# A nanobody against a DUF29 domain-containing protein

The surface this nanobody covers is largely helical. A stretch near the target's N-terminus presents lysine, histidine and glutamate side chains, and hydrophobic residues from later in the chain lie around it. The target is a DUF29 domain-containing protein from Morganellaceae.

Target sequence: MSNASKMYHHIKEHIESVRKVSRTGFVENGVTDMVINRACLILSLEYLLSDYRQKHSTVFNALNGKDALIHLVINKYNWLISDVRKMSLNDLLLAITDELSFTKLPDECKNFLSSIHYDKYHNCFEDFPDEEWDTSISQLYL

Starting nanobody: QVQLQESGGGLVQAGGSLRLSCAASGSDISNKDVGWYRQAPGKQREFVAISDDVTAKYAGSVKGRFTISRDNAKNTVYLQMNSLEPEDTAVYYCNVVDVLNSYWGQGTQVTVSA

Predicted structure:
């Protein structure tokens, strides 16, 4: 399987661990769809930020982890860094909704998302705990 | 449906070696990704290794000491664990993954004594 597929399953397992979704027991209706939706979101975000780092990092700042997202938002809107650093992850992702559109994603990500029919999974968690996004996972694959 | 059964766990002294096995049934694993995770008491489940037919990737804490492999003729996944440390003490879970599905075993206990 592709690196996108391996990374997706690693992200999905991590989400399930954070949310305490049972591997072997009862899973509530719709929770599985919300986990898949969130895993696709994080996968897409990691591909977006990988491309962003390639274009915008310097020898003085690699834009590691969440810094790439913060820098993208500042660069897009010219908001104060102090204000952007206070934004929740949900609000940051809202601000870059257009950057995460399917057509803008890198080909490897798009090919994987299509292969799993990602667009069937509409249900979203309302919250986004910071620990659900483990930025170290993508380092294994990207 | 893939059914997974781990074996080979036990008690071992620090510096020792163990080989974990994971027998798969119900489907052929030869075209699937295989992996290992572990969970120590009171900790989150931790990634250990994942492999396809070509490449393997390892958690930094085990790289160079652990080796994932498979025997497709026996439909079995292995984890060779060398230079074991007390910090490796955990329940080890076998994992097999296809495009939409992730299958898990029941786990096998590994205990490394000082």
């Amino acid at each position: 399987m592709s690196n996108a597929s391996k990374m997706y399953h690693h992200i999905k397992e991590h989400i399930e661990s954070v949310r305490k979704v049972s591997r072997t027991g009862f899973v509530e209706n719709g929770v599985t769809d919300m986990v898949i939706n969130r895993a696709c979101l994080i996968l897409s975000l990691e591909y977006l930020l990988s491309d962003y780092r390639q274009k915008h990092s310097t020898v003085f700042n690699a834009l590691n982890g969440k810094d790439a997202l913060i820098h993208l938002v500042i660069n897009k809107y010219n908001w104060l860094i102090s204000d952007v650093r206070k934004m929740s992850l949900n609000d940051l992702l809202l601000a870059i909704t257009d950057e995460l559109s399917f057509t803008k994603l890198p080909d490897e990500c798009k090919n994987f998302l299509s292969s799993i029919h990602y667009d069937k999974y509409h249900n979203c968690f309302e919250d986004f705990p910071d620990e659900e996004w483990d930025t170290s996972i993508s380092q294994l694959y990207l | 449906q893939v059914q997974l059964q781990e074996s080979g766990g036990g008690l071992v002294q620090a510096g020792g070696s163990l080989r974990l096995s994971c027998a798969a049934s119900g489907s052929d694993i030869s075209n699937k990704d295989v992996g290992w995770y572990r969970q120590a008491p009171g900790k989150q489940r931790e990634f250990v290794a994942i492999s396809d037919d070509v490449t393997a990737k390892y958690a930094g804490s085990v790289k160079g000491r652990f080796t994932i492999s498979r025997d497709n003729a026996k439909n079995t996944v292995y984890l060779q664990m060398n230079s074991l440390e007390p910090e490796d003490t955990a329940v080890y879970y076998c994992n097999v993954v296809d495009v939409l599905n992730s299958y898990w075993g029941q786990g096998t206990q590994v205990t490394v004594s000082a």

All structures and outcomes here are computed predictions, and none has been tested in the laboratory. Residues are numbered sequentially along each chain, without an antibody numbering scheme. Each step makes one or more swaps in the parent, the best nanobody so far, and is compared with it.

## The CDR loops and the N-terminal helix

What happens with D33->F + I50->E + D52->I + D98->V, spread over all three CDRs? The combination is predicted to be damaging. In the parent, binder D33 and D52 both form salt bridges with target K6, I50 grazes target Y141, and the backbone of D98 hydrogen-bonds to target H9. The variant cannot be placed reliably on the target. Removing both acidic partners of K6 is a plausible cause, but the four swaps cannot be separated.

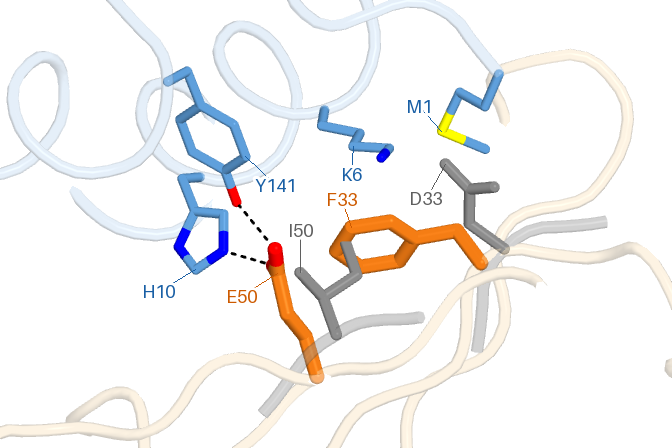
D33->F and I50->E near target M1, K6, H10 and Y141, with old side chains in gray, new ones in orange and target residues in blue. Throughout, dashed lines are the polar contacts of just the one model drawn; some don't hold up in repeat predictions, and the text doesn't count them.

How do two serines fare, D52->S + V99->S in CDR2 and CDR3? They score below the parent. Serine cannot replace the charge that binder D52 offers target K6, and it is more polar than V99, whose backbone bonds to target H9. The binding geometry becomes uncertain, and either swap could be responsible.

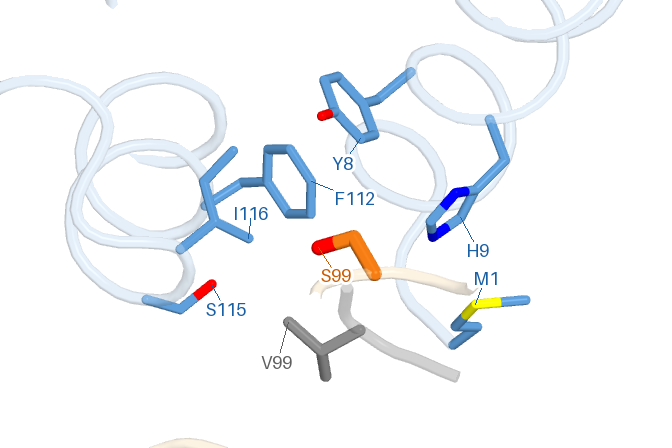
V99->S beside target Y8, H9 and I116.

What does V99->Q do alone? Predicted affinity is lower, and no dependable complex emerges. Glutamine could in principle make the same backbone bond to target H9, so the compact, nonpolar shape of valine may be what holds this part of CDR3 in place.

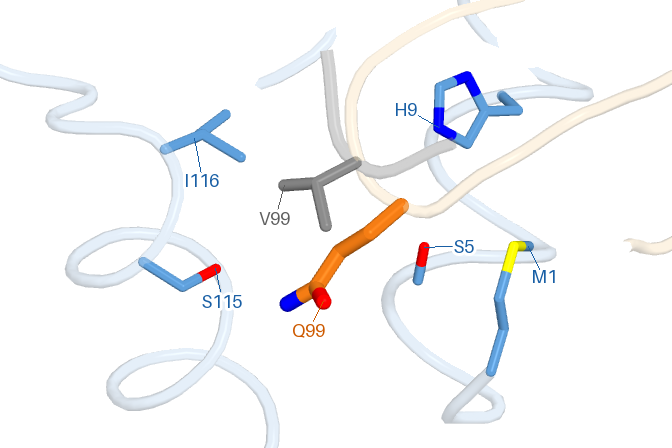
V99->Q near target S5, H9 and I116.

Now consider D33->Q + L100->G: which way does it go? The pair is predicted to diminish binding. Glutamine removes a charge facing target K6, while glycine removes the side chain resting on target I116 and makes CDR3 more flexible. Either could explain why the docking becomes unreliable.

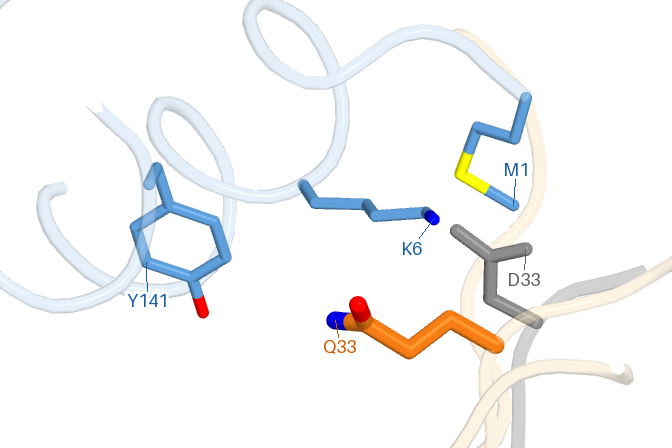
D33->Q with target M1, K6 and Y141.

And D33->E, which keeps the charge in CDR1? It scores below the parent. The aspartate touches target M1 and pairs with K6, whereas the glutamate variant has no well-defined placement. With only one methylene added, the inference is that reach matters as well as charge in this arrangement.

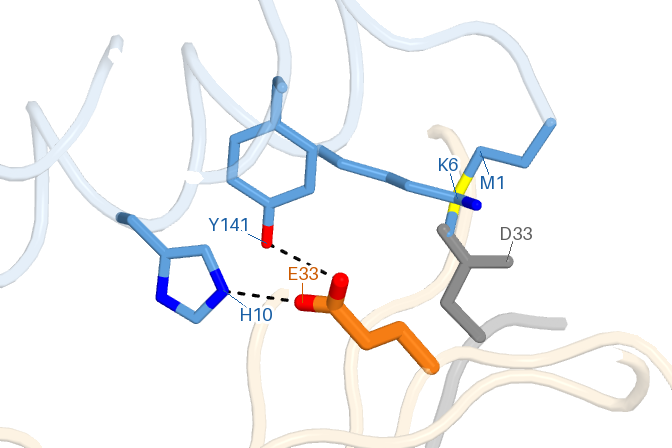
D33->E near target M1, K6 and H10.

What about I29->L, earlier in CDR1? It is predicted to be tolerated, with essentially no change. Neither isomer makes lasting contact with the target, so the interface has little reason to respond. The parent stays as it is.

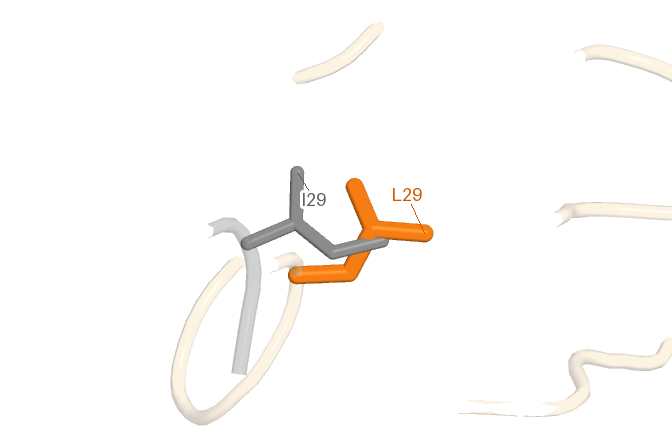
I29->L, with no target residue close enough to be drawn.

Where do two conservative swaps, D52->E + L100->I, leave us? Predicted affinity is lower. Glutamate lengthens the binder's link to target K6, and isoleucine moves the branch point of the side chain lying against target I116. The complex is too uncertain to show which matters.

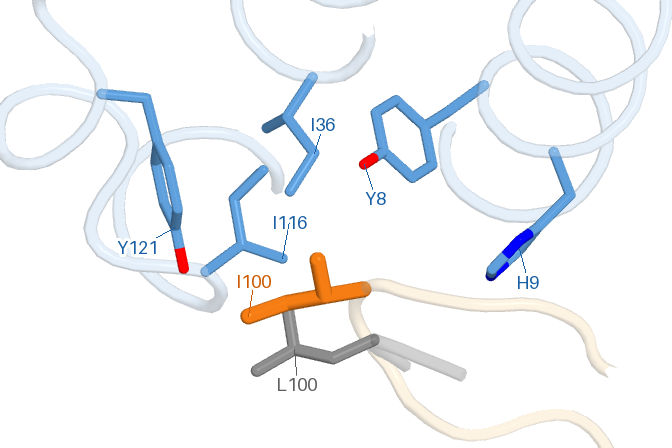
L100->I among target Y8, I36, I116 and Y121.

What comes of V97->F, at the start of CDR3? The variant scores far above the parent and takes its place. Valine touches target M1 and H9, while phenylalanine contacts only H9. Binder D33 trades its salt bridge with target K6 for a hydrogen bond to the M1 backbone, and D52 loses its close packing against K6. A broad ring may cover the histidine better than valine does, although the contacts alone do not explain so large a gain.

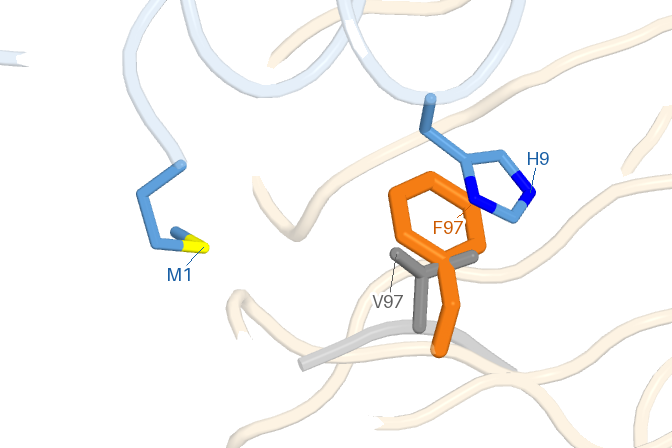
V97->F beside target M1 and H9.

## The surfaces facing CDR2 and CDR3

How does CDR2 respond to D53->M + K57->R? The pair is predicted to be damaging. Binder position 53 stays clear of the target. R57 keeps the lysine's packing and hydrogen bond with target L140, adds a bond to N3 and touches Y141, but it also brings its positive charge close to target K6. That repulsion may outweigh the new contacts, though the methionine could contribute too.

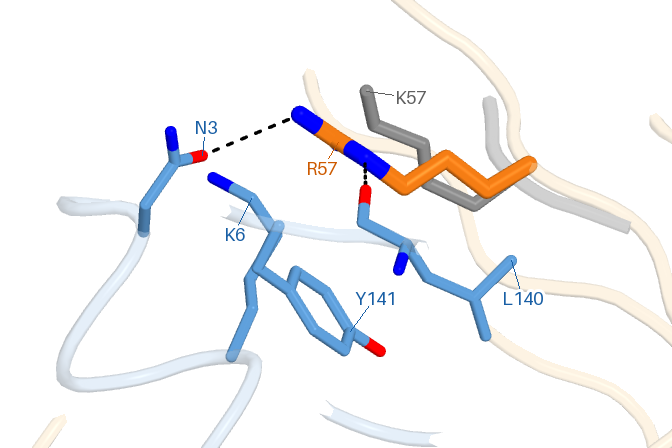
K57->R among target N3, K6, L140 and Y141.

What follows from D33->L + F97->V? This design scores below the parent. Leucine lies against target M1, K6 and H9 but cannot make the aspartate's side-chain hydrogen bond to M1, and binder I50 loses contact with K6. V97 still reaches H9, yet it undoes the earlier gain from phenylalanine, so the leucine need not be to blame.

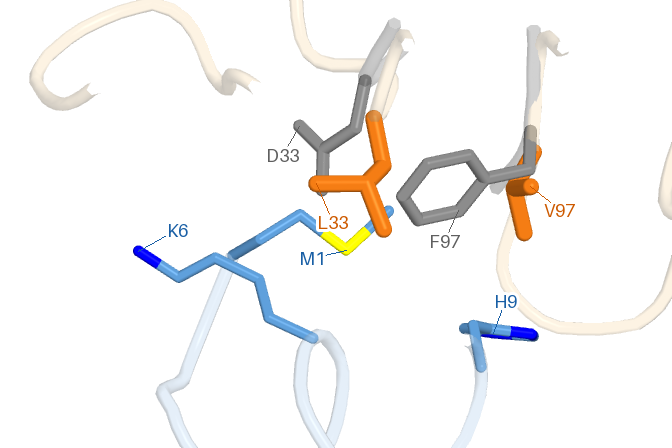
D33->L and F97->V with target M1, K6 and H9.

What about the neighboring CDR3 swaps F97->L + D98->E? Together they are predicted to boost binding, and both carry forward. L97 still rests on target H9, and the backbone of E98 bonds to that histidine, where D98 had no lasting contact in this parent. Binder L100 gains a backbone bond to target Y8 and packing with I36, while D52 closes on K6 again. The loop seems better seated, but neither swap can claim that alone.

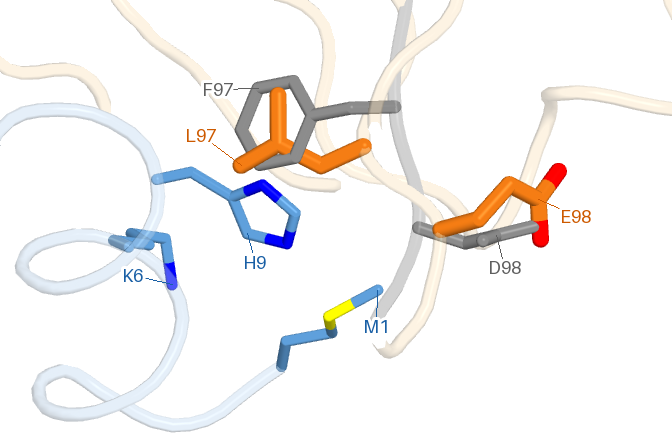
F97->L and D98->E near target M1, K6 and H9.

How does K57->V + L100->E compare? Predicted affinity is lower. V57 still meets target L140 and Y141 but lacks the lysine's bond to the L140 backbone. E100 keeps the leucine's contacts with target Y8, I36 and I116, and exchanges packing against Y121 for a hydrogen bond. Binder V99 gains contact with I116, while binder N101 loses its bond to target K12. The lost bonds may cost more than the new contacts return.

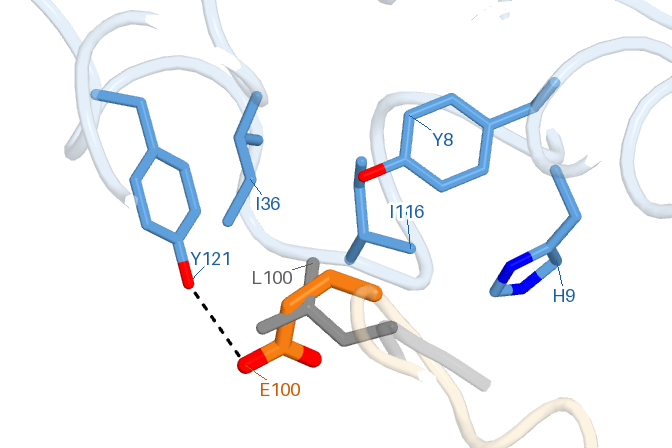
L100->E among target Y8, I36, I116 and Y121.

What does L100->E do without the other swap? It is predicted to diminish binding. Of the leucine's contacts with target Y8, I36, I116 and Y121, only I116 remains, and the bond from binder N101 to target K12 disappears. With the loop seated this way, a carboxylate appears to be a poor substitute for leucine in a largely hydrophobic patch.

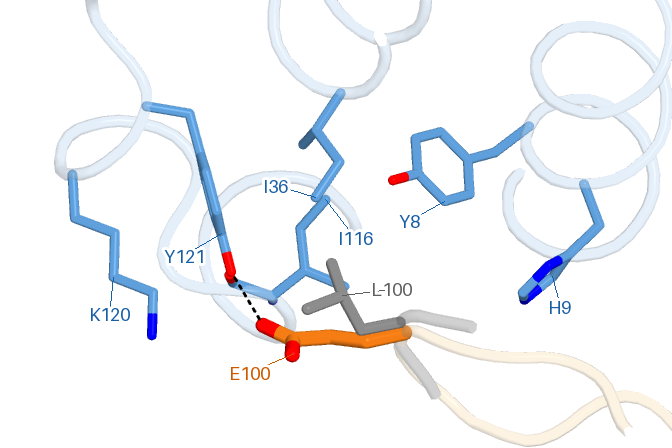
L100->E with target I36, I116, K120 and Y121.

What should we expect from K57->V + L97->F + L100->E + S102->T? The set is predicted to be advantageous and becomes the parent. The nanobody shifts on the target. E100 leaves target Y8 and I116, bonds through its backbone to K12, lies against T32, I36 and Y121, and hydrogen-bonds to Y121. V57 keeps target L140 and Y141 without the backbone bond, and F97 stays on H9. Binder position 102 goes from brushing H9 to brushing K12 and R23.

Elsewhere, binder D33 leaves target M1 and bonds to S5 and H9, while E98 and V99 lose their backbone bonds to H9. K57->V + L100->E scored below the same parent, so adding L97->F + S102->T reverses the result, perhaps by allowing a position that suits the glutamate.

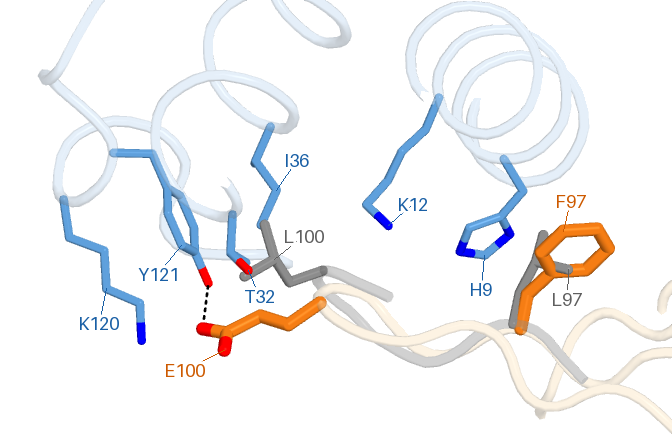
L100->E and L97->F near target H9, K12, T32, I36 and Y121, with the old binder laid onto the new pose.

## The contacts around K6, H9 and L140

Does D33->S + V57->I change the picture? It scores about level with the parent, which is kept. Serine only skims target S5, K6 and H9, giving up the aspartate's hydrogen bonds to all three. Isoleucine holds target L140 and Y141 and also reaches K6. A loss and a gain may cancel, or both may matter little here.

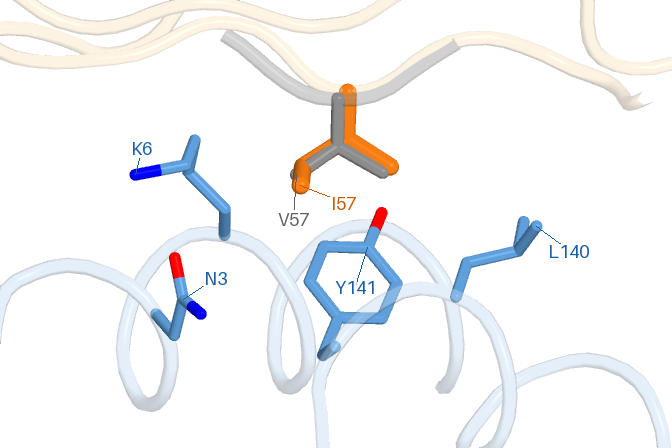
V57->I beside target K6, L140 and Y141.

What is the effect of F97->Y + E100->I in CDR3? Predicted affinity is about the same, and the parent stands. Tyrosine covers target H9 as phenylalanine does. I100 keeps the backbone bond to target K12 but loses the contacts with T32, I36 and Y121. Unless the tyrosine compensates, those contacts contribute less than their appearance suggests.

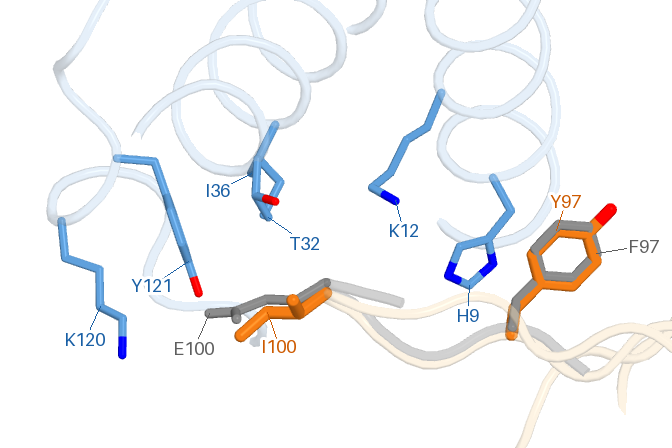
E100->I and F97->Y near target H9, K12, I36 and Y121.

And F97->N, a small polar side chain in place of the ring? It is predicted to be tolerated, without displacing the parent. Asparagine still contacts target H9, and binder V57 picks up target K6. In the shifted arrangement, then, position 97 does not seem to need an aromatic residue.

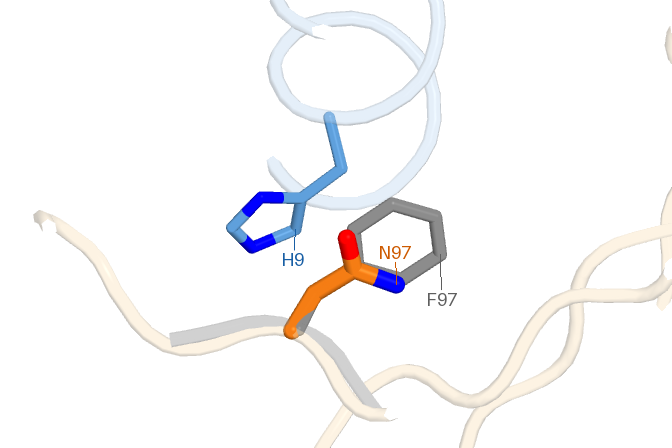
F97->N next to target H9.

What does V57->L do in CDR2? It scores below the parent. Leucine keeps target Y141 and reaches K6, but lets go of L140. Valine and isoleucine both hold L140 in this arrangement, which suggests that branching close to the backbone fits the site better.

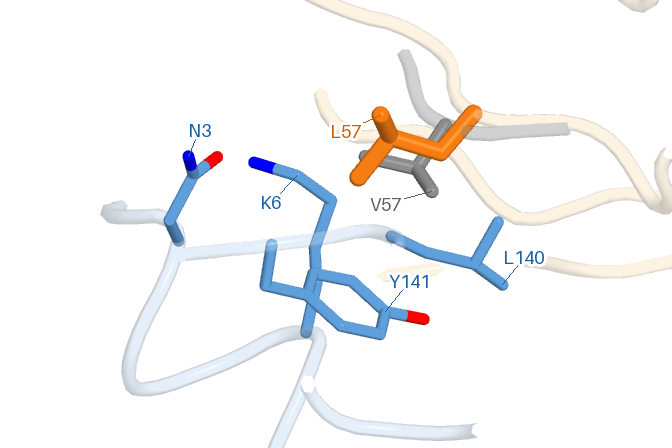
V57->L with target K6, L140 and Y141.

## The whole interface

The best design overall carries K57->V + V97->F + D98->E + L100->E + S102->T relative to the start. It scores far above the starting nanobody, and its interface is predicted with confidence.

Final nanobody: QVQLQESGGGLVQAGGSLRLSCAASGSDISNKDVGWYRQAPGKQREFVAISDDVTAVYAGSVKGRFTISRDNAKNTVYLQMNSLEPEDTAVYYCNVFEVENTYWGQGTQVTVSA

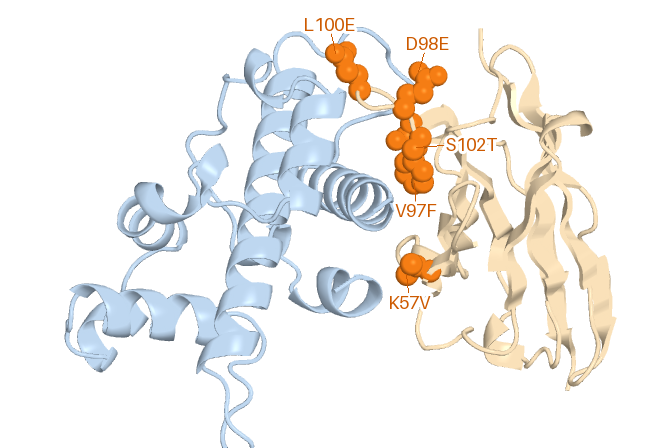
The whole final complex, with the target in pale blue, the binder in pale orange and the side chains that differ from the start as orange spheres.

What does this target want from a binder? Around target K6 and H9, the predictions favor short acidic side chains. Binder D52 pairs with K6, supported by a hydrogen bond from T55 and packing from I50. D33 bonds to target S5, K6 and H9, although serine is tolerated there alongside I57. Position 97 should cover H9: phenylalanine far outscores valine in the early arrangement, and asparagine also serves after the shift.

Against target L140 and Y141, the final arrangement favors valine at binder position 57, with isoleucine a possible alternative. In CDR3, V99 meets target I116 and bonds through its backbone to Y8, while position 100 offers a backbone bond to K12. The framework completes the surface, with binder F47 on target H10 and L140, Y37 on E13, and W104 on E13 and R23.

The predictions argue against leucine at 57 in the final arrangement, against glutamate at 33 or glutamine at 99 in the starting one, and more tentatively against added positive charge near target K6. They favor glutamate at 100 only together with the swaps that accompany the shift, so each side chain is best judged in the pose it will occupy.